A leucine on a short helix, approached by both antibody chains, marks the binding site on the 2Fe-2S ferredoxin of Buchnera aphidicola subsp. Schizaphis graminum. All structures and binding effects described here are inferred by computation, not measured.

Target sequence: MPKIFFLPHKLLLPKGGCFECKEGETILNVALKNNIKLEHACEKSCACSTCHCIIRKGFLSLSGWSEKEEDVLDKAWGLESTSRLSCQAIIGNIDIEVQIPLYNTNYIIEN

Starting antibody Fv: VH: QVQLVQSGAEVKKPGASVKVSCKAFGYISDDDVIHWVRQAPGQGLEWVGWISLGHDIINYAQKFQGRVTMTRDTSISTAYMELSRLRSDDTAVYYCARSTLDEPKMGIWGQGTMVTVSS VL: DIQMTQSPSSVSASVGDRVTIACRASESIRRWLNWYQQRPGKAPQLLIYALSTLQSGVPSRFSGSGSGTDFTLTINSLQPEDFATYYCQQLNSTSSTFGGGTKLEIK

Co-folded model of the target and the binder:
């Protein structure tokens, strides 16, 4: 069973966390079922960037990305070369390390 | 420094198979990935696929699905590419190249293996 | 699969010239477009990755730029060792495509 390591996030997961996951799950689904309230304003439709995350380890083990995901990510704050939409990134068969950005549109609203 | 050394040239008849090896020397981690890229005489580069050295991850280009098999032997840091049902247009230099799971760039290349398919 | 189209197929230039090589993708690419140099009889060598990042050891006369579907490799002040064939590459976790190549020749 692969594991997902979420790096510390001062609002969502202050000490970070390590959770078991299954090949075929999205990063978002694993976050939500472990009570990490990662934003997903467009209901996983690949229409917004609120579920933006940054892959620190295992980037190429995840599913491929589409032109639609690339276009949505282009609008994300803090875009990096290993950014994914957590609702679109499907977990493969190895451990991954994920950083949730501190800044997004919903973070500003929730404060 | 990592170096990739490939097996020697091969001459095959149509319908046969070929297996090319790519041995990595130097520091190798579980996150290392070996790409296979071919180049027909006078032509450009064509991606065949990649295999991880330390994990069970393999991806083939759609054109080669069903004819290519990539394997590895981690005890000797070696990746293999086998291409079956060879045709004359499979004649090419076959390169291996190293990347990692976290940076999809081919920074280190083998010397190439010429595979000639002729009747 | 994304198709990658390079132009021109060949270009003649002199030492000291500035040369640009174009690469066009059939779909938008934002992050993972790479450039390689291949000298005759040699394996390719990485020049630029992730649109514009120079690989370690690559001279600063090389630069990459572009967005969306249109990308450019620029070589400022050509040197004798720069006469080679250049390839762009798109890479995704499950697929990759090279451009057809651009041969840079001595005028």
């Amino acid at each position: 069973m692969p594991k997902i390591f979420f790096l510390p996030h001062k609002l969502l997961l202050p000490k970070g966390g390590c959770f078991e996951c299954k090949e075929g799950e999205t990063i978002l689904n694993v976050a939500l079922k472990n009570n990490i309230k990662l934003e997903h304003a467009c209901e996983k439709s690949c229409a917004c960037s609120t579920c933006h995350c940054i892959i620190r380890k295992g980037f190429l083990s995840l599913s491929g990305w589409s032109e639609k995901e690339e276009d949505v990510l282009d609008k994300a704050w803090g875009l990096e070369s290993t950014s994914r939409l957590s609702c679109q990134a499907i977990i493969g068969n190895i451990d991954i390390e994920v950083q949730i950005p501190l800044y997004n549109t919903n973070y500003i609203i929730e404060n | 420094q990592v170096q990739l050394v490939q097996s020697g040239a091969e001459v095959k008849k149509p319908g046969a198979s070929v297996k090319v090896s790519c041995k990595a020397f130097g520091y190798i981690s579980d996150d290392d990935v070996i790409h296979w890229v071919r180049q027909a005489p006078g032509q450009g580069l064509e991606w065949v696929g990649w295999i991880s050295l330390g994990h069970d991850i393999i991806n083939y280009a759609q054109k080669f699905q069903g004819r290519v098999t990539m394997t590895r032997d981690t005890s000797i840091s070696t990746a293999y590419m086998e291409l079956s049902r060879l045709r004359s247009d499979d004649t090419a230099v076959y390169y291996c190249a190293r990347s990692t799971l976290d940076e999809p760039k081919m920074g280190i290349w083998g010397q190439g293996t010429m595979v000639t398919v002729s009747s | 699969d994304i198709q990658m189209t390079q132009s021109p197929s060949s270009v003649s230039a002199s030492v000291g010239d500035r040369v640009t090589i174009a690469c066009r993708a059939s779909e938008s690419i934002r992050r993972w477009l790479n450039w390689y140099q291949q000298r005759p009889g040699k394996a390719p060598q990485l020049l630029i990755y992730a649109l514009s990042t120079l690989q370690s050891g690559v001279p600063s006369r090389f630069s990459g730029s572009g967005s969306g579907t249109d990308f450019t490799l620029t070589i400022n002040s050509l040197q004798p060792e720069d006469f080679a064939t250049y390839y762009c590459q798109q890479l995704n976790s499950t697929s990759s495509t090279f451009g057809g190549g651009t041969k840079l020749e001595i005028k």

Binder residues are prefixed HC (heavy chain) or LC (light chain), and unprefixed residues belong to the target. Numbering is sequential along each chain and follows no antibody scheme.

The leucine, L60, forms a hydrophobic patch with F59 and W65, covered by CDR-H3, CDR-L3 and LC W32. CDR-L1 faces an acidic helix bearing E67, E70, D71 and D74, while CDR-H2 reaches S61, N93 and I94. Each variant is made from and compared with the current lead, initially the starting Fv.

Variant 1 is LC R30→H + LC L91→M + LC T94→P. The arginine lies against E70 and D74 and forms a salt bridge with D71, while the leucine grazes L60 and W65 and the threonine grazes G64. The modelled interface deteriorates sharply, and no reliable pose emerges. Losing positive charge beside the acidic helix or constraining CDR-L3 with proline could each be responsible.

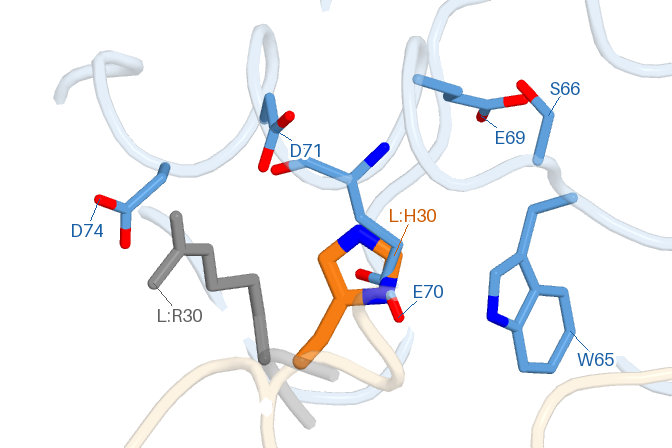
LC R30→H laid onto the earlier design's pose, with the old side chain gray, the new one orange, and target residues including E70, D71 and D74 blue. Only one of the repeated predictions is pictured each time, with dashes for its possible hydrogen bonds; the text follows the consensus of the predictions, so the two can differ.

Variant 2, LC S28→K, replaces a serine that rests on E67 and hydrogen-bonds to it through both backbone and side chain. The modelled interface improves, and this becomes the current lead. The lysine keeps the backbone bond and forms salt bridges with D71 and D74. LC R30 switches its salt bridge from D71 to E70, which LC R31 releases. A long, positive side chain probably suits this cluster of carboxylates.

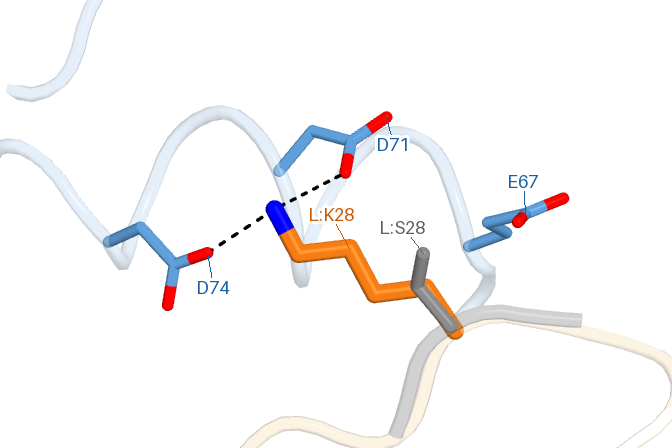
LC S28→K beside E67, D71 and D74.

In variant 3, LC S93→Y, the original serine contacts L60 and hydrogen-bonds to the L62 backbone. A large deterioration of the modelled interface follows. The binder cannot be placed with confidence, suggesting that an aromatic ring does not fit where a small hydroxyl meets the target's main chain.

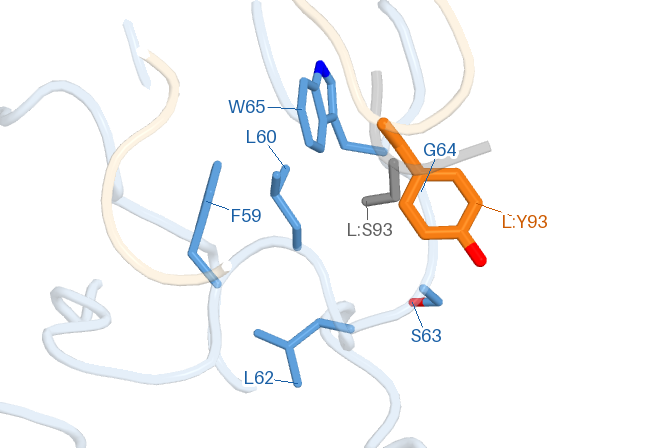
LC S93→Y with L60, L62, S63 and G64.

Variant 4 combines HC P104→S + LC N92→F + LC S93→L. The proline sits on F59 and L60, the asparagine contacts G64 and bonds to the W65 backbone, and the serine engages L60 and L62. The modelled interface deteriorates severely, leaving no dependable pose. Both CDR-L3 mutations remove hydrogen-bonding side chains, a plausible cost that cannot be separated from losing the proline.

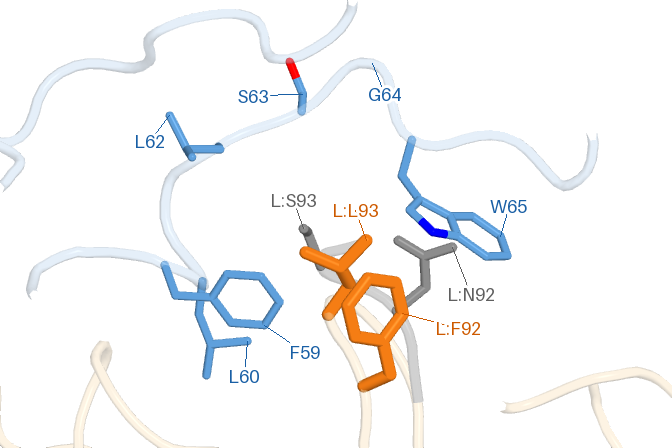
LC S93→L and LC N92→F near L60, L62, G64 and W65.

Variant 5, HC D56→Q + HC P104→I, changes an aspartate whose backbone bonds to N93 and the proline on F59 and L60. Here the modelled interface deteriorates. The glutamine makes no lasting contact, although the isoleucine still meets both hydrophobic residues. The cause may be the lost N93 bond or a CDR-H3 loop less firmly shaped without proline.

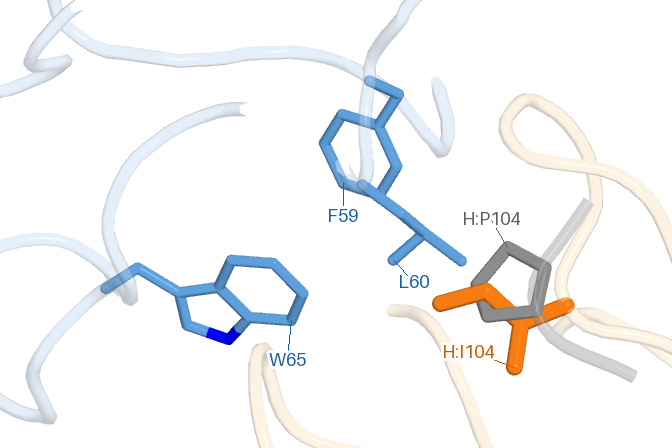
HC P104→I with F59, L60 and W65.

Variant 6 carries HC L101→D + LC N92→D. The leucine lies against L60 and pairs with it backbone to backbone, and the asparagine bonds to the W65 backbone. The modelled interface deteriorates greatly, and no pose is trustworthy. Both mutations put charge beside the hydrophobic patch, where shedding water from a carboxylate is likely to be costly.

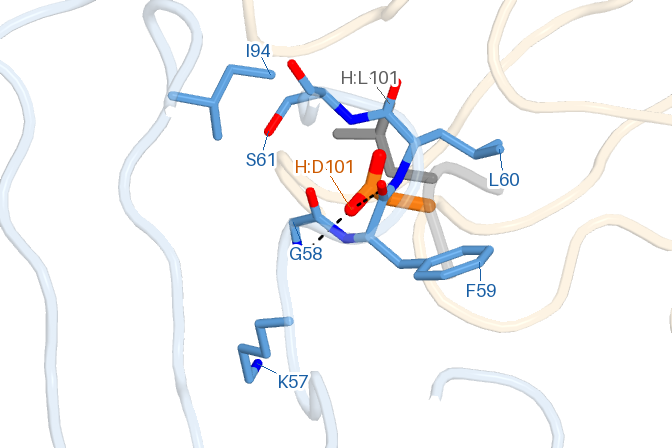
HC L101→D among G58, F59, L60, S61 and I94.

Variant 7 is HC H55→N + HC I57→D + LC R31→Q. The histidine touches I94, the isoleucine touches S61 and I94, and the arginine rests on S81. The modelled interface deteriorates steeply, with the binder's placement left uncertain. A carboxylate against nonpolar I94 is one likely liability, though this variant isolates none of its mutations.

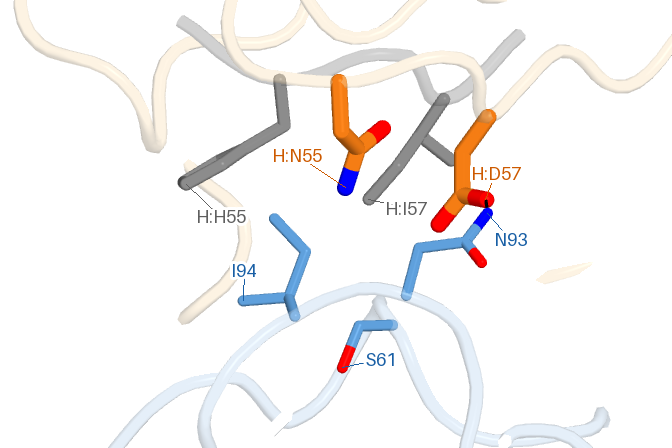
HC I57→D and HC H55→N beside S61, N93 and I94.

Variant 8, LC I29→L, alters a residue that only brushes E70. The modelled interface is essentially unchanged, and the mutation is not kept. Leucine makes the same marginal contact, so the branching of this side chain seems to matter little.

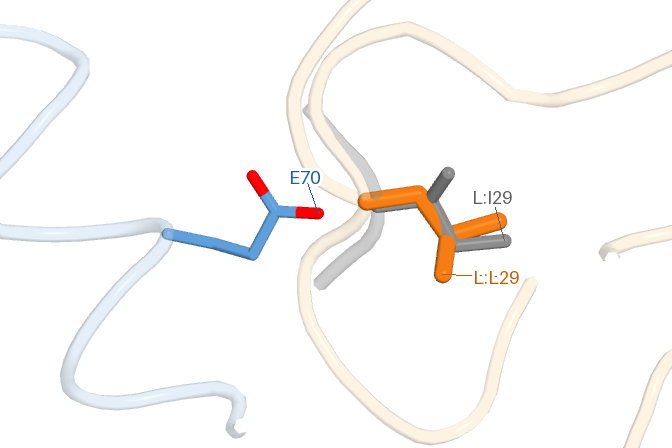
LC I29→L near E70.

Variant 9, HC H55→N + LC I29→R, replaces the histidine on I94 and the same isoleucine near E70. The modelled interface improves, and both mutations enter the current lead. The asparagine still meets I94, while the arginine only skims W65, S66, E67 and E70. Nearby, LC R31 regains its E70 salt bridge and bonds to the S81 backbone. Extra positive charge near the acidic helix may help, but neither mutation can be credited alone.

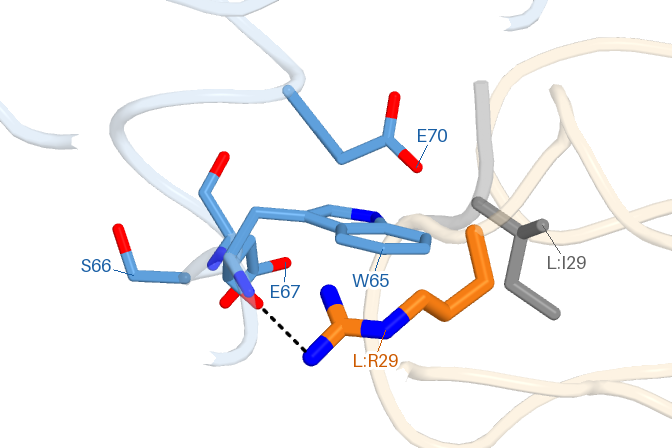
LC I29→R with W65, S66, E67 and E70.

Variant 10 comprises HC D102→S + LC K28→A + LC R30→Y. The aspartate contacts K57 and bonds to the G58 and F59 backbone, and the lysine and arginine now pair with D71 and D74, respectively. The result is a deterioration of the modelled interface. The serine makes only glancing contacts, and the alanine holds E67 but loses D71. The tyrosine lies along the helix and hydrogen-bonds to D71, which apparently does not make up for the lost salt bridges and backbone bonds.

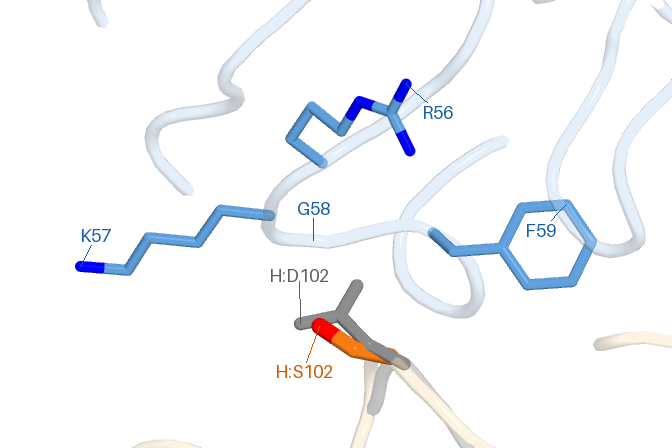
HC D102→S beside R56, K57, G58 and F59.

Variant 11 is LC E27→T + LC R30→Q + LC R31→E. The glutamate sits close to the like-charged E67, and LC R30 pairs with D74. LC R31 pairs with E70 and bonds to the S81 and S83 backbone. The modelled interface deteriorates drastically, with no credible pose. Any relief of repulsion at E67 is probably outweighed by removing both arginines and placing a new acid near E70.

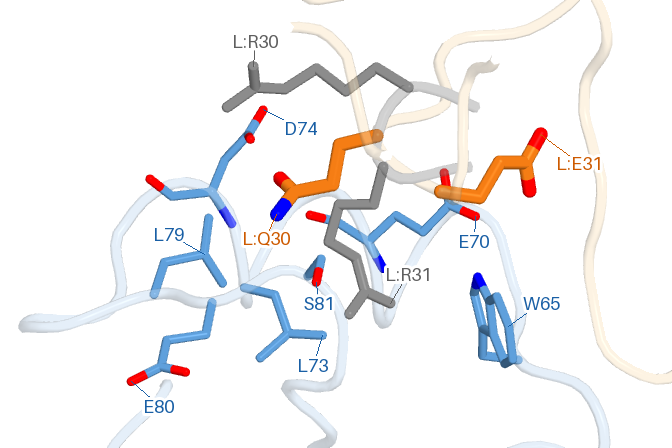
LC R31→E and LC R30→Q with E70, D74, L79 and S81.

Variant 12, LC S93→W, replaces the serine that now touches L60 and bonds to the L62 and S63 backbone. The modelled interface deteriorates markedly. Tryptophan lies against S63 and G64 without those bonds, and neighbouring LC N92 loses its G64 contact and its bond to W65. As with tyrosine, bulk appears to keep CDR-L3 from seating on the target's main chain.

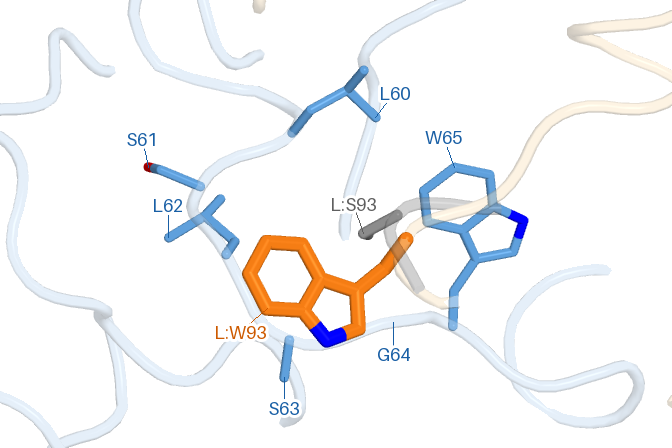
LC S93→W along the target segment from L60 to W65.

In variant 13, HC I57→Q, the isoleucine being replaced contacts S61 and I94. The modelled interface holds about level, so the current lead stands. Glutamine keeps the S61 contact and bonds to the backbone of S61 and N93, while HC L101 picks up I94. The new polar contacts seem to offset the lost nonpolar one.

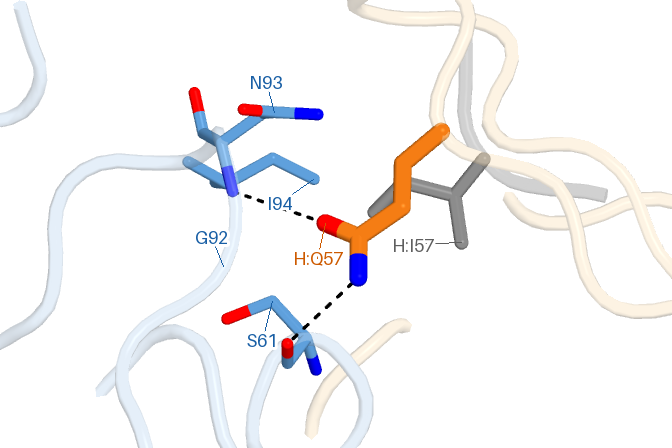
HC I57→Q with S61, G92, N93 and I94.

Variant 14 joins HC D56→T + HC T100→R + LC R31→N. In the current lead, the aspartate just reaches N93, the threonine just reaches L60, and the arginine engages E70, L79, S81 and S83. Little changes overall in the modelled interface, and nothing is carried forward. HC T56 hydrogen-bonds to N93, HC R100 stays peripheral, and LC N31 merely rests on S81. LC K28 gains a salt bridge with D74, so gains and losses may cancel.

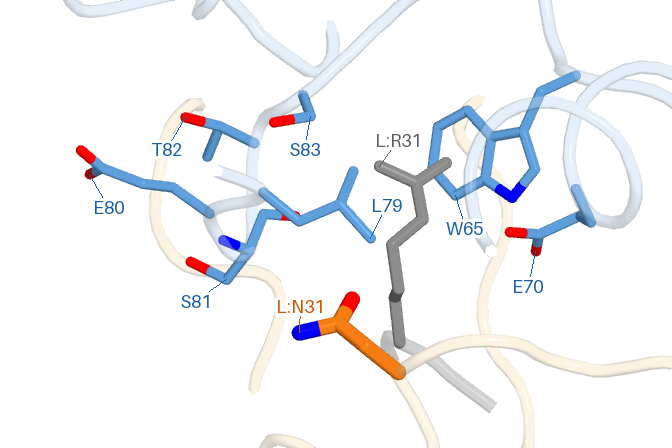
LC R31→N near E70, L79, S81 and S83.

Variant 15, LC L91→I, concerns a leucine in faint contact with L60 and W65. The modelled interface neither improves nor deteriorates appreciably, and the leucine stays. Isoleucine only grazes W65, consistent with a position that contributes little direct contact.

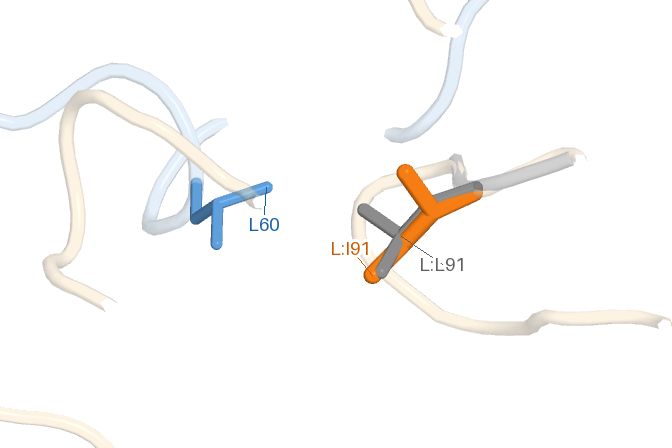
LC L91→I beside L60.

Variant 16 is HC K105→E + LC R31→Q + LC L91→M. The lysine has no persistent target contact, the arginine engages E70, L79, S81 and S83, and the leucine brushes L60 and W65. The modelled interface improves, making this the current lead. The glutamate remains off the target, the glutamine touches only S81, and the methionine skims W65. These contacts do not explain the gain, although LC R30 now settles against E70 and L73, which may contribute. With both HC H55→N and LC R31→Q now accommodated, HC I57→D becomes the likeliest problem in variant 7.

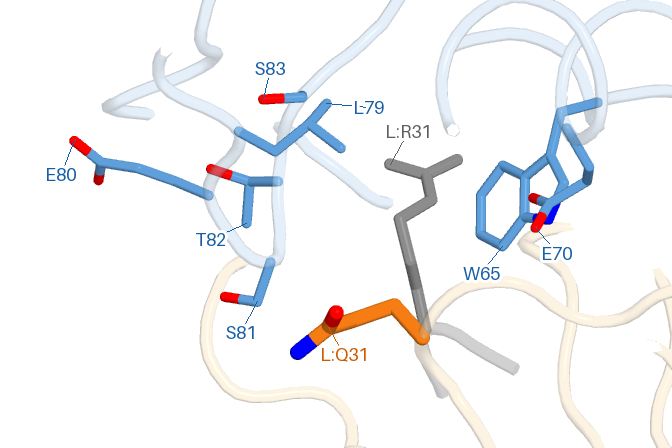
LC R31→Q with E70, L79, S81 and S83.

Variant 17, LC T94→P, changes a threonine that hardly reaches G64. The modelled interface deteriorates sharply. Proline makes no stable contact, LC S93 forms new bonds to the target backbone, LC N92 loses G64, and HC P104 loses F59. Proline probably reshapes CDR-L3 and disturbs its neighbours, which could also account for variant 1.

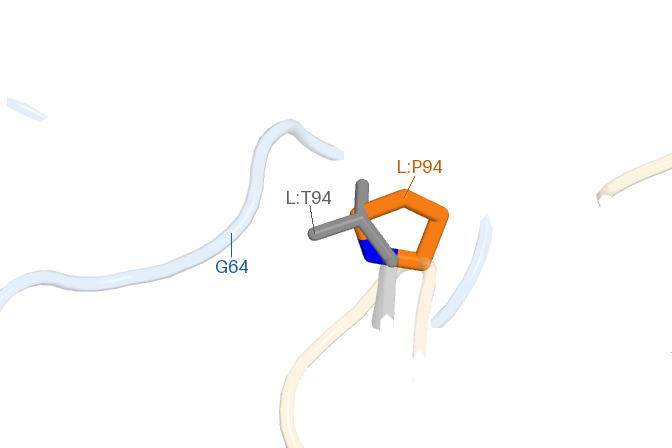
LC T94→P next to G64.

Variant 18, HC W50→Y + HC P104→F, replaces a tryptophan lying against L60 and the proline on F59 and L60. The deterioration of the modelled interface is severe, and no convincing pose remains. Phenylalanine may crowd the patch, or tyrosine may cover L60 less well. Every variant lacking HC P104 fares worse, but each also carries other mutations.

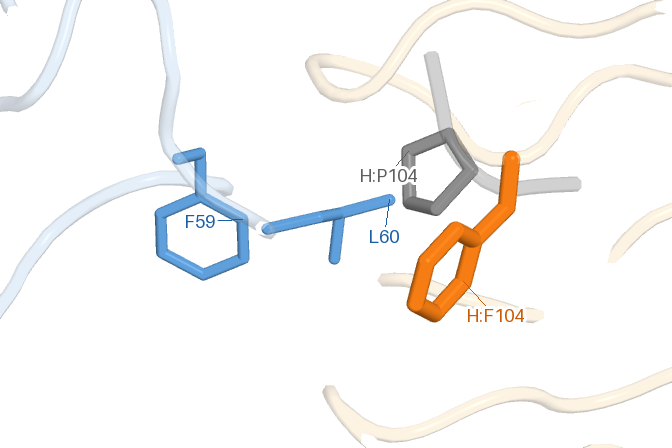
HC P104→F with F59 and L60.

The best design overall is variant 16, which differs from the start by HC H55→N + HC K105→E + LC S28→K + LC I29→R + LC R31→Q + LC L91→M. Its modelled interface is greatly improved over that of the starting Fv and is predicted with confidence.

Final sequence: VH: QVQLVQSGAEVKKPGASVKVSCKAFGYISDDDVIHWVRQAPGQGLEWVGWISLGNDIINYAQKFQGRVTMTRDTSISTAYMELSRLRSDDTAVYYCARSTLDEPEMGIWGQGTMVTVSS VL: DIQMTQSPSSVSASVGDRVTIACRASEKRRQWLNWYQQRPGKAPQLLIYALSTLQSGVPSRFSGSGSGTDFTLTINSLQPEDFATYYCQQMNSTSSTFGGGTKLEIK

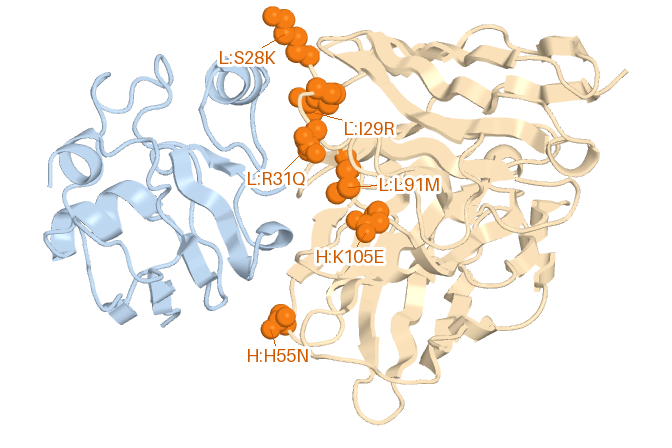
The whole final complex, with the target pale blue, the binder pale orange, and side chains that differ from the start as orange spheres.

The predictions favor a binder that covers F59, L60 and W65 with nonpolar side chains and hydrogen-bonds to the surrounding main chain. HC W50, HC L101, HC P104 and LC W32 supply the cover, while HC D102, LC N92 and LC S93 supply short polar groups for the backbone. The case for a small residue is clearest at LC S93. Along the acidic helix, the predictions favor a positive CDR-L1, with lysine at LC 28 best supported and arginine at LC 30 present in every lead. LC 31 can be a neutral amide. Near S61 and I94, HC 55 accepts histidine or asparagine, and HC 57 accepts isoleucine or glutamine.

The predictions disfavor aromatic bulk at LC 93 and proline at LC 94. On the weaker evidence of combined mutations, they also argue against replacing HC P104, stripping positive charge from LC 28 and LC 30, or introducing acids at HC 57, HC 101, LC 31 or LC 92.